# Minibinder designs against a DUF3343 domain-containing protein

The target is a DUF3343 domain-containing protein from Eubacteriales.

Target sequence: MEYIITFESTSQAVQTERLLTDKGFKVRVMPLPSQINVGCGGCFRLEEQDLEGALRVLSDHQIGGIQVFQKTIVNKRTNYRLYPVNTQEEIEKDEE

Starting binder: PSPALRRAIRQFFERLERYAPELVDDALDAGLTPAQLEGFIPFVFAVRFGAEYGKLNPADQREFERLRPEIYREARAFFLRKYEEAAARRAQ

Backbone model:
């Protein structure tokens, strides 16, 4: 299972790639899928096992303005589904 | 162009070529259009080659900037050729 991370700017993507690579994540560059609103010219692809750790690093470094999509196969075609990135915060909020 | 600048440009294209199979597969899965290549090539350069660019002295960086439109045009043409070849193979 794979995921993609999209950015508002190329500068943000560069900062994120440096940070994730420094933390030991393998960052794969790819074009922004046509199914997703066009903004920046590319995005990063991550495998499932790396997603939670990568998002933790981004949160810890205050990197906002990202979206995450799950790469799925629907009828033998690639599809990209928005993945909620604030689930941990929502869970803590509900614990009241 | 200086020898360092020529090496830097060569390195960029060598990396683009090395990554091309994976990038083209991702582009096909993503439904990339030729128009979207306008943004993707600068993105790849910034992310994958920005450190090497930053090591160039200021004169070489200025000369790279003069050449950048031509370098990007060539990179887009290379990637589009690979994309079209792979698309044709998938159609078989």
């Amino acid at each position: 299972m794979e995921y993609i991370i999209t950015f508002e700017s190329t500068s943000q993507a560069v900062q994120t790639e440096r940070l994730l690579t420094d933390k030991g994540f393998k960052v794969r560059v790819m074009p922004l899928p046509s199914q997703i609103n066009v903004g920046c010219g590319g995005c990063f692809r991550l495998e499932e096992q790396d997603l939670e750790g990568a998002l933790r690093v981004l949160s810890d470094h205050q990197i906002g303005g990202i979206q995450v999509f799950q790469k799925t196969i629907v009828n033998k075609r690639t599809n990209y589904r928005l993945y909620p990135v604030n689930t941990q915060e929502e869970i803590e909020k509900d614990e009241e | 162009p200086s020898p360092a600048l020529r090496r830097a440009i060569r390195q960029f294209f060598e990396r683009l070529e090395r990554y091309a199979p994976e990038l083209v597969d991702d582009a096909l899965d993503a439904g990339l259009t030729p128009a979207q290549l306008e943004g993707f090539i600068p993105f790849v350069f910034a992310v994958r080659f920005g450190a090497e660019y930053g090591k160039l002295n200021p004169a070489d960086q200025r000369e790279f900037e003069r050449l950048r439109p031509e370098i990007y045009r060539e990179a887009r043409a290379f990637f589009l050729r690979k994309y079209e070849e792979a698309a044709a193979r998938r159609a078989q």

All structures and binding effects here are computed rather than observed.

## 1. Position 43

The binder takes leucine in place of Phe43, whose ring sits against the target's Ala13, Val29 and Cys40 through Phe44. Once this swap is made, the predicted interaction is weakened. Leucine reaches only Val29 and Gly42, probably too little to fill the site, and the binder's Arg48 loses its contacts, including a salt bridge to the target's Glu17.

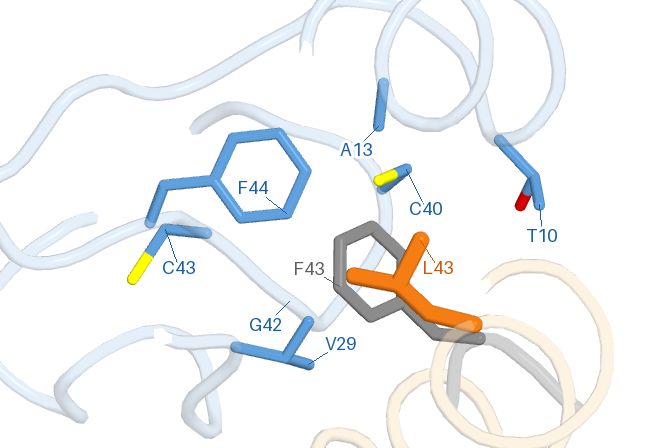
Leucine (orange) in place of Phe43 (gray), with target residues including Ala13, Val29 and Phe44 in blue. Dashes in these pictures mark polar contacts in a single prediction; a bond that most other predictions lack is treated as absent in the text.

## 2. Positions 23, 30 and 74

Glutamine goes in place of Leu23, glutamate in place of Ala30 and arginine in place of Glu74. Leu23 grazes the target, Ala30 touches its Pro33 and hydrogen-bonds to Ser34, and Glu74 has no steady contact. Given these swaps, the design is expected to bind better than the start, and it becomes the best design so far. Glu30 meets the target's Met30 and Pro33, forms a salt bridge with Lys71 and hydrogen-bonds to Tyr80. Gln23 and Arg74 add little contact, so Glu30 is a plausible contributor, though no swap is isolated.

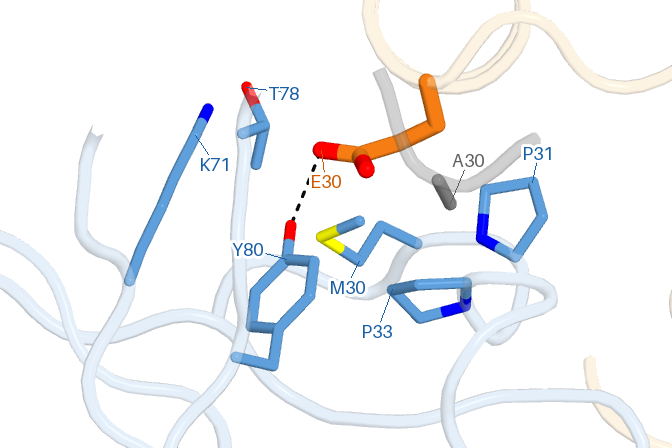
Glutamate in place of Ala30, near the target's Pro33, Lys71 and Tyr80.

## 3. Position 19

Asparagine goes in place of Tyr19, which has no steady target contact. Relative to the best design so far, this makes an equivalent predicted binder and is not kept. Asparagine also stays off the target, and nearby polar contacts shift with no apparent net effect.

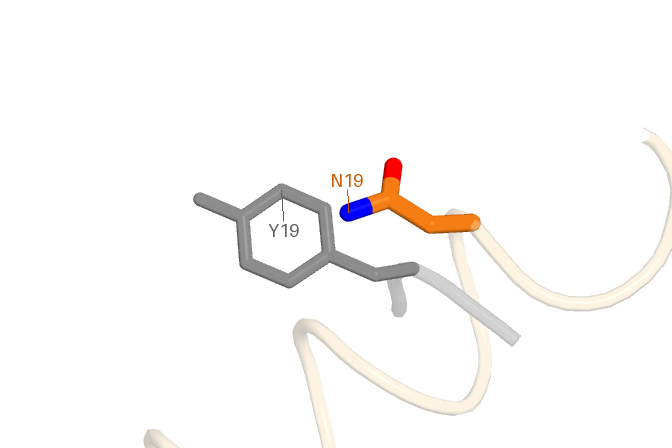
Asparagine in place of Tyr19, with no target residue close enough to draw.

## 4. Position 27

Valine goes in place of Ala27, which brushes the target's Pro31. Computed affinity stays about level, and alanine remains. Valine rests more fully against Pro31, as does the binder's Phe79, but the added contact seems to count for little.

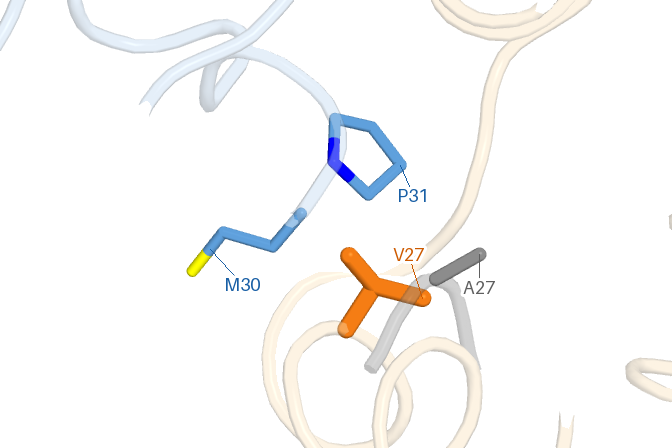
Valine in place of Ala27, beside the target's Met30 and Pro31.

## 5. Position 32

Phenylalanine goes in place of Leu32, a loop residue lying against the target's Pro31. With this swap, the modelled interaction is weaker. The ring touches the same proline, so the contacts do not explain the loss.

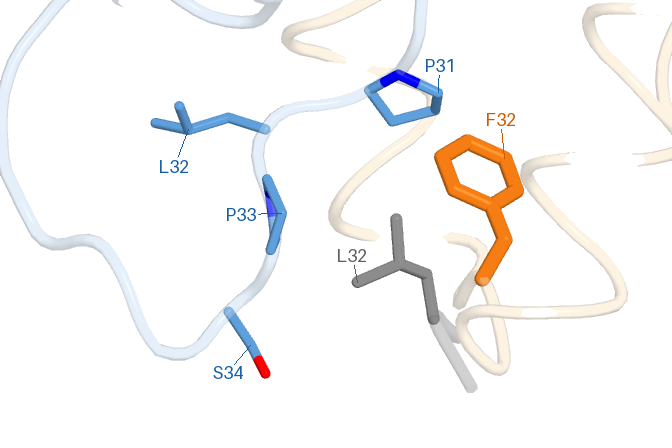
Phenylalanine in place of Leu32, near the target's Pro31 and Pro33.

## 6. Positions 32, 40 and 46

This design has isoleucine in place of Leu32, tyrosine in place of Phe40 and arginine in place of Ala46. On the target, Leu32 touches Pro31, Phe40 covers Val29 through Pro31, and Ala46 skims Thr10 and Val14. The design is expected to fall short of the best so far. Ile32 adds Pro33, Tyr40 hydrogen-bonds to the Val29 backbone, and Arg46 reaches Thr10 and Ser11. However, the binder's Asp26 leaves Met30 and its Glu30 leaves Pro33, so the additions may disturb the fit.

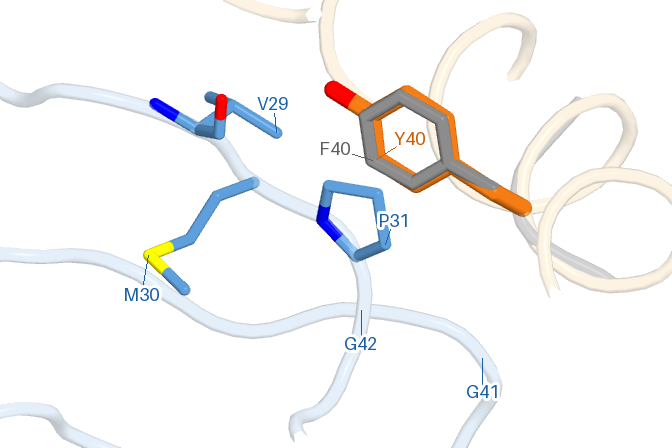
Tyrosine in place of Phe40, along the target's Val29, Met30 and Pro31.

## 7. Position 26

Threonine goes in place of Asp26, which touches the target's Met30 and forms salt bridges with Arg28 and Arg45. Relative to the best design so far, this makes a poorer predicted binder. Threonine keeps only Met30. The lost charge pairing is the likely cost, even though the binder's Glu22 picks up Arg45.

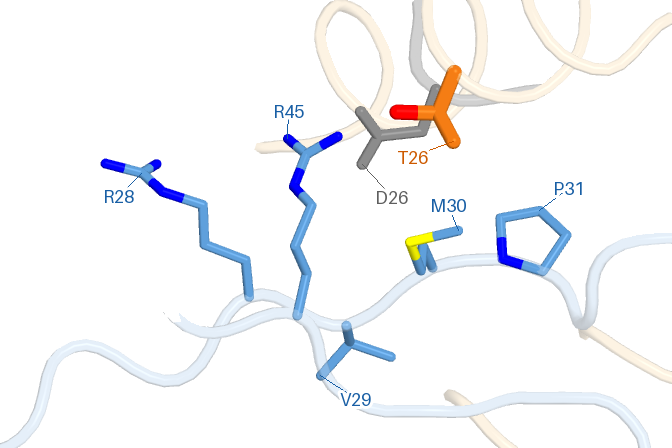
Threonine in place of Asp26, near the target's Arg28, Met30 and Arg45.

## 8. Positions 23, 37 and 40

Valine goes in place of Gln23, phenylalanine in place of Leu37 and tyrosine in place of Phe40. Gln23 grazes the target's Val29 and Pro31, Leu37 touches Pro31, and Phe40 spans Val29 through Pro31. Computed affinity declines. Tyr40 adds hydrogen bonds to the target backbone, but Val23 and Phe37 have no steady contact. The binder's Asp26 also loses Arg45, and its Glu30 loses Pro33 and the Tyr80 hydrogen bond. These losses probably outweigh the gains.

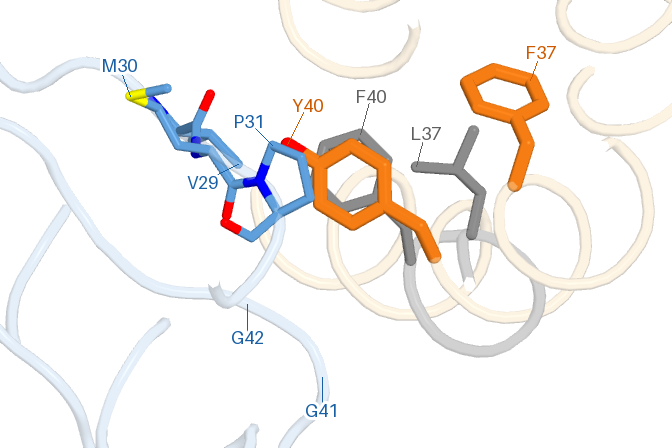
Tyrosine in place of Phe40 and phenylalanine in place of Leu37, near the target's Val29 through Pro31.

## 9. Positions 30, 46 and 48

The swaps are phenylalanine in place of Glu30, isoleucine in place of Ala46 and valine in place of Arg48. Glu30 pairs with the target's Lys71, Ala46 skims Thr10 and Val14, and Arg48 engages Glu17, Val29 and the Val27 backbone. Once they are made, the predicted interaction is severely undermined. The binder cannot be placed reliably, so its new contacts are unknown. Removing charged partners on both helices may be responsible.

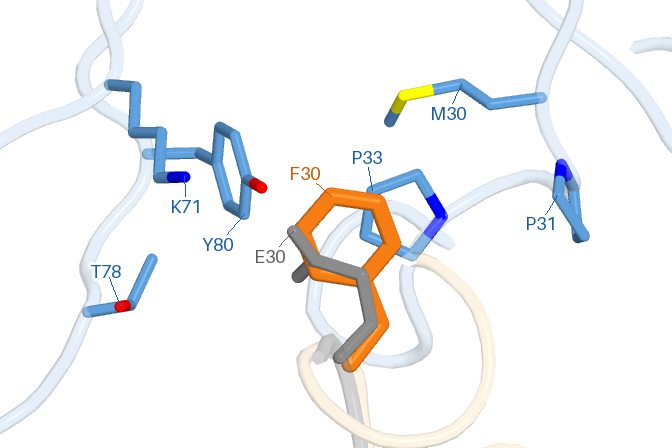
Phenylalanine in place of Glu30, with the target's Pro33, Lys71 and Tyr80.

## 10. Position 27

Serine goes in place of Ala27, at the fringe of the target's Pro31. The design is expected to match the best so far and is not adopted. Serine likewise only brushes the proline, suggesting that this position tolerates small side chains of either polarity.

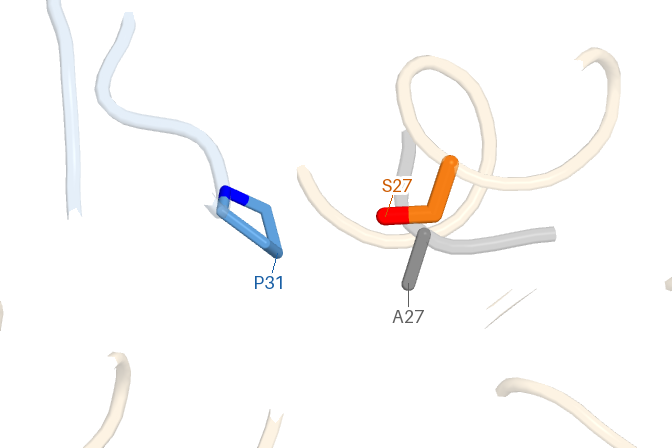
Serine in place of Ala27, beside the target's Pro31.

## 11. Position 42

Arginine goes in place of Pro42, a second-helix residue without steady target contact. This makes a better predicted binder, which becomes the best design so far. Arginine has no steady contact either, but the binder's Asp26 and Glu30 settle against the target's Pro31, while Glu30 leaves Tyr80. The contacts offer no clear explanation. Proline lacks a backbone hydrogen-bond donor, so removing it may steady the helix carrying Phe43.

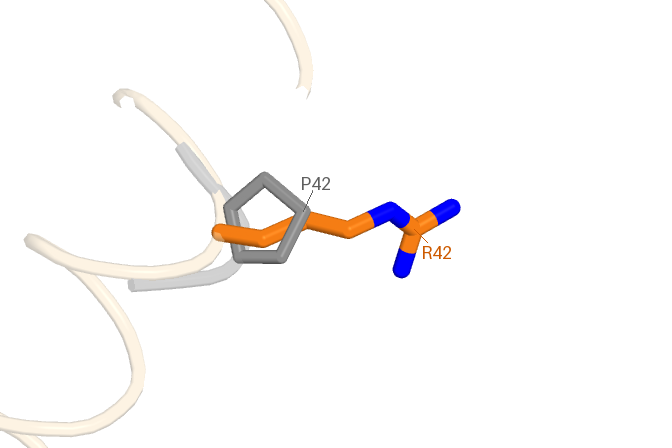
Arginine in place of Pro42, with no target residue close enough to draw.

## 12. Position 43

Valine goes in place of Phe43, which contacts the target's Ala13, Val29 and Cys40 through Phe44. Computed affinity drops below the best design so far. Valine touches only Gly41 and Gly42 and, like leucine, probably leaves the site underfilled.

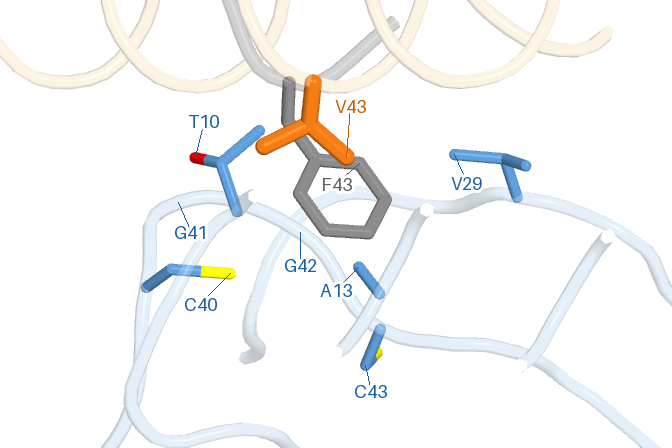
Valine in place of Phe43, near the target's Ala13, Val29, Gly41 and Gly42.

## 13. Position 73

Glutamate goes in place of Arg73, on the third helix and without steady target contact. The modelled interaction is essentially preserved, and arginine stays. Glutamate is also off the interface, which likely explains why the charge reversal matters little.

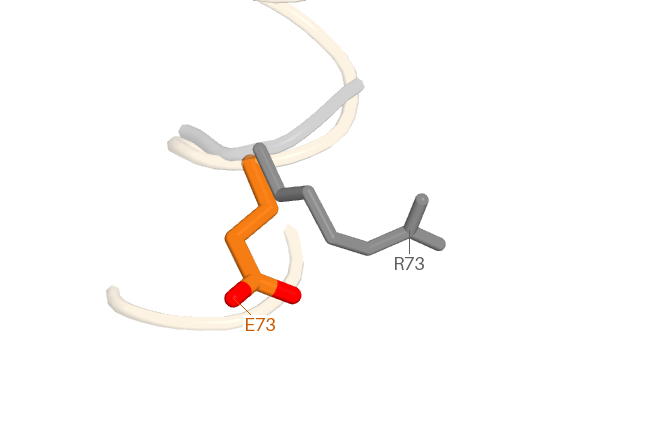
Glutamate in place of Arg73, with no target residue close enough to draw.

## 14. Positions 27, 43 and 44

Leucine goes in place of Ala27, tyrosine in place of Phe43 and isoleucine in place of Val44. Ala27 and Val44 lightly touch the target's Pro31 and Val29, respectively, while Phe43 fills the site by Ala13 and Phe44. The design is expected to fall far short of the best so far. No dependable bound arrangement emerges. Every swap adds bulk, so crowding is possible.

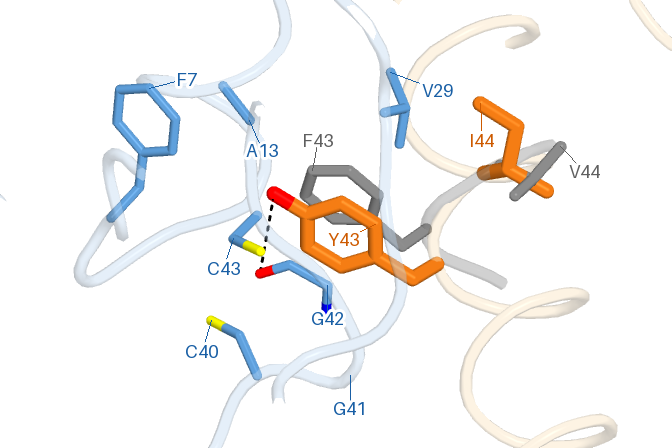
Tyrosine in place of Phe43 and isoleucine in place of Val44, with the target's Ala13, Val29 and Cys40 through Cys43.

## 15. Position 30

Tryptophan goes in place of Glu30, which now lies against the target's Pro31 and Pro33. The result is a poorer predicted binder. Tryptophan keeps both prolines and adds Tyr80, but the binder's Phe40 loses the target's Val29. The large ring may nudge the binder out of position.

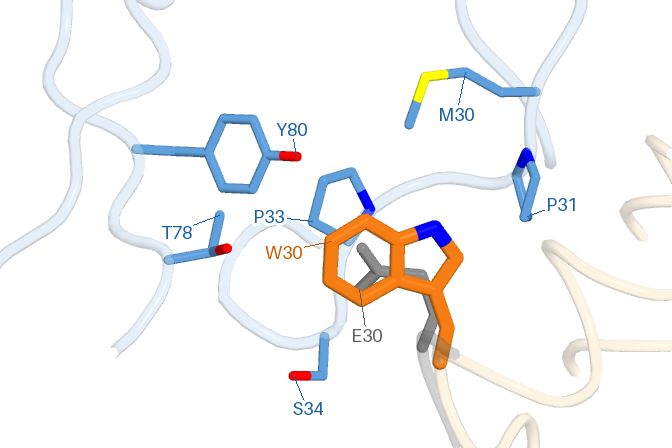
Tryptophan in place of Glu30, near the target's Pro31, Pro33 and Tyr80.

## 16. Position 43

Tyrosine alone goes in place of Phe43, the ring seated among the target's Ala13, Val29 and Cys40 through Phe44. Computed affinity falls sharply. Tyrosine reaches Thr10 and hydrogen-bonds to Glu17 but loses Gly41, Cys43 and Phe44, and the binder's Val47 leaves Glu17 and Phe44. Accommodating the hydroxyl probably displaces the ring, which may also account for design 14.

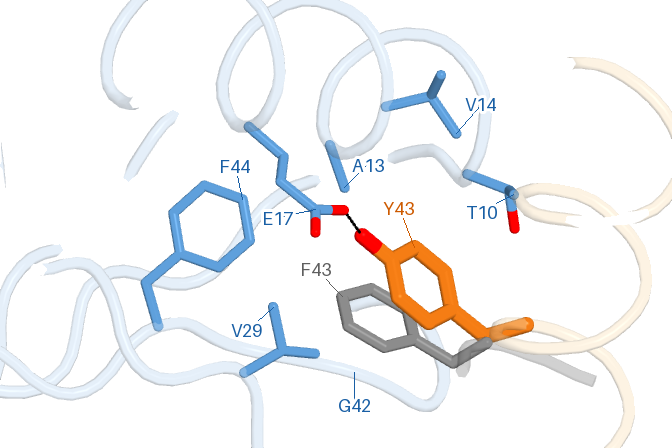
Tyrosine in place of Phe43, near the target's Thr10, Glu17 and Phe44.

## 17. Position 43

Serine goes in place of Phe43, with its broad contact from the target's Ala13 to Phe44. Once this swap is made, the predicted interaction is greatly weakened. Serine only skims Gly41 and Gly42, likely leaving this mostly nonpolar site empty.

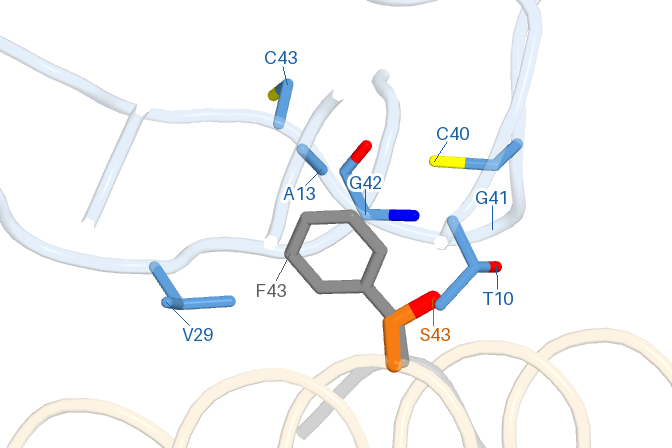
Serine in place of Phe43, near the target's Ala13, Val29, Gly41 and Gly42.

## 18. Positions 22, 30 and 47

Threonine goes in place of Glu22, leucine in place of Glu30 and glutamine in place of Val47. On the target, Glu22 pairs with Arg28 and Arg45, Glu30 touches Pro31 and Pro33, and Val47 meets Glu17 and Phe44. The design is expected to bind far more weakly than the best so far. Thr22 loses the salt bridges, Leu30 adds Tyr80, and Gln47 trades nonpolar contact for a hydrogen bond to Glu17. The binder's Phe43 also slips from Cys40, Gly41 and Cys43. Lost charge pairing and a poorly seated ring may both contribute.

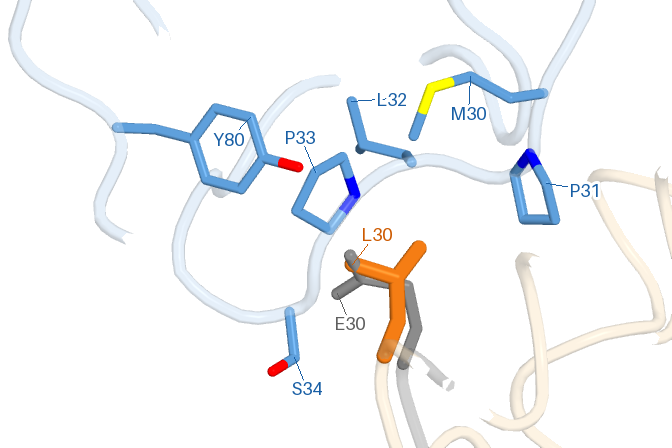
Leucine in place of Glu30, near the target's Pro31, Pro33 and Tyr80.

## What the predictions favor

Design 11 is the overall best, carrying Gln23, Glu30, Arg42 and Arg74. It is predicted to bind far better than the start, with a confidently modelled interface.

Final binder: PSPALRRAIRQFFERLERYAPEQVDDALDEGLTPAQLEGFIRFVFAVRFGAEYGKLNPADQREFERLRPEIYRRARAFFLRKYEEAAARRAQ

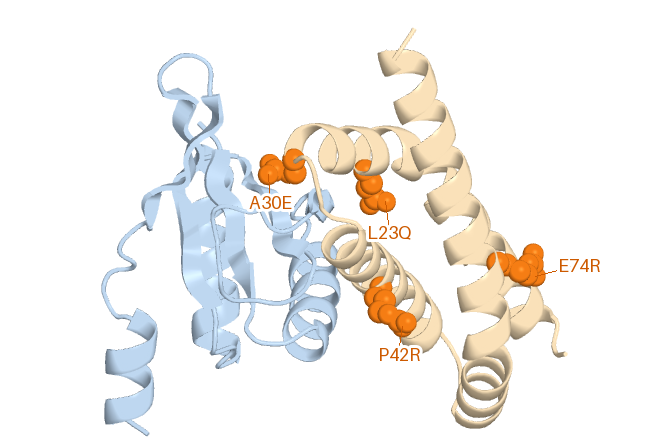
The final complex, with the target pale blue, the binder pale orange and side chains that differ from the start as orange spheres.

The predictions favor phenylalanine at binder position 43, filling the site formed by the target's Ala13, Val29 and Cys40 through Phe44. Around it, the binder's nonpolar Phe40 and Leu32 cover the target's Val29 to Pro31 stretch, and Val47 meets Glu17 and Phe44. Leucine is preferred to phenylalanine at 32, while positions 40 and 47 change only alongside other swaps.

The target's Arg28 and Arg45 call for acidic partners at binder positions 22 and 26, with direct evidence for Asp26. Glutamate is favored over tryptophan at 30, and arginine over proline at 42. Positions 19, 27 and 73 tolerate the single swaps tried.

The models argue against shrinking Phe43 or giving it a hydroxyl, removing the acidic partners, or adding large rings at 30 and 32. An extra contact or hydrogen bond appears to be a poor trade when it unsettles the existing fit.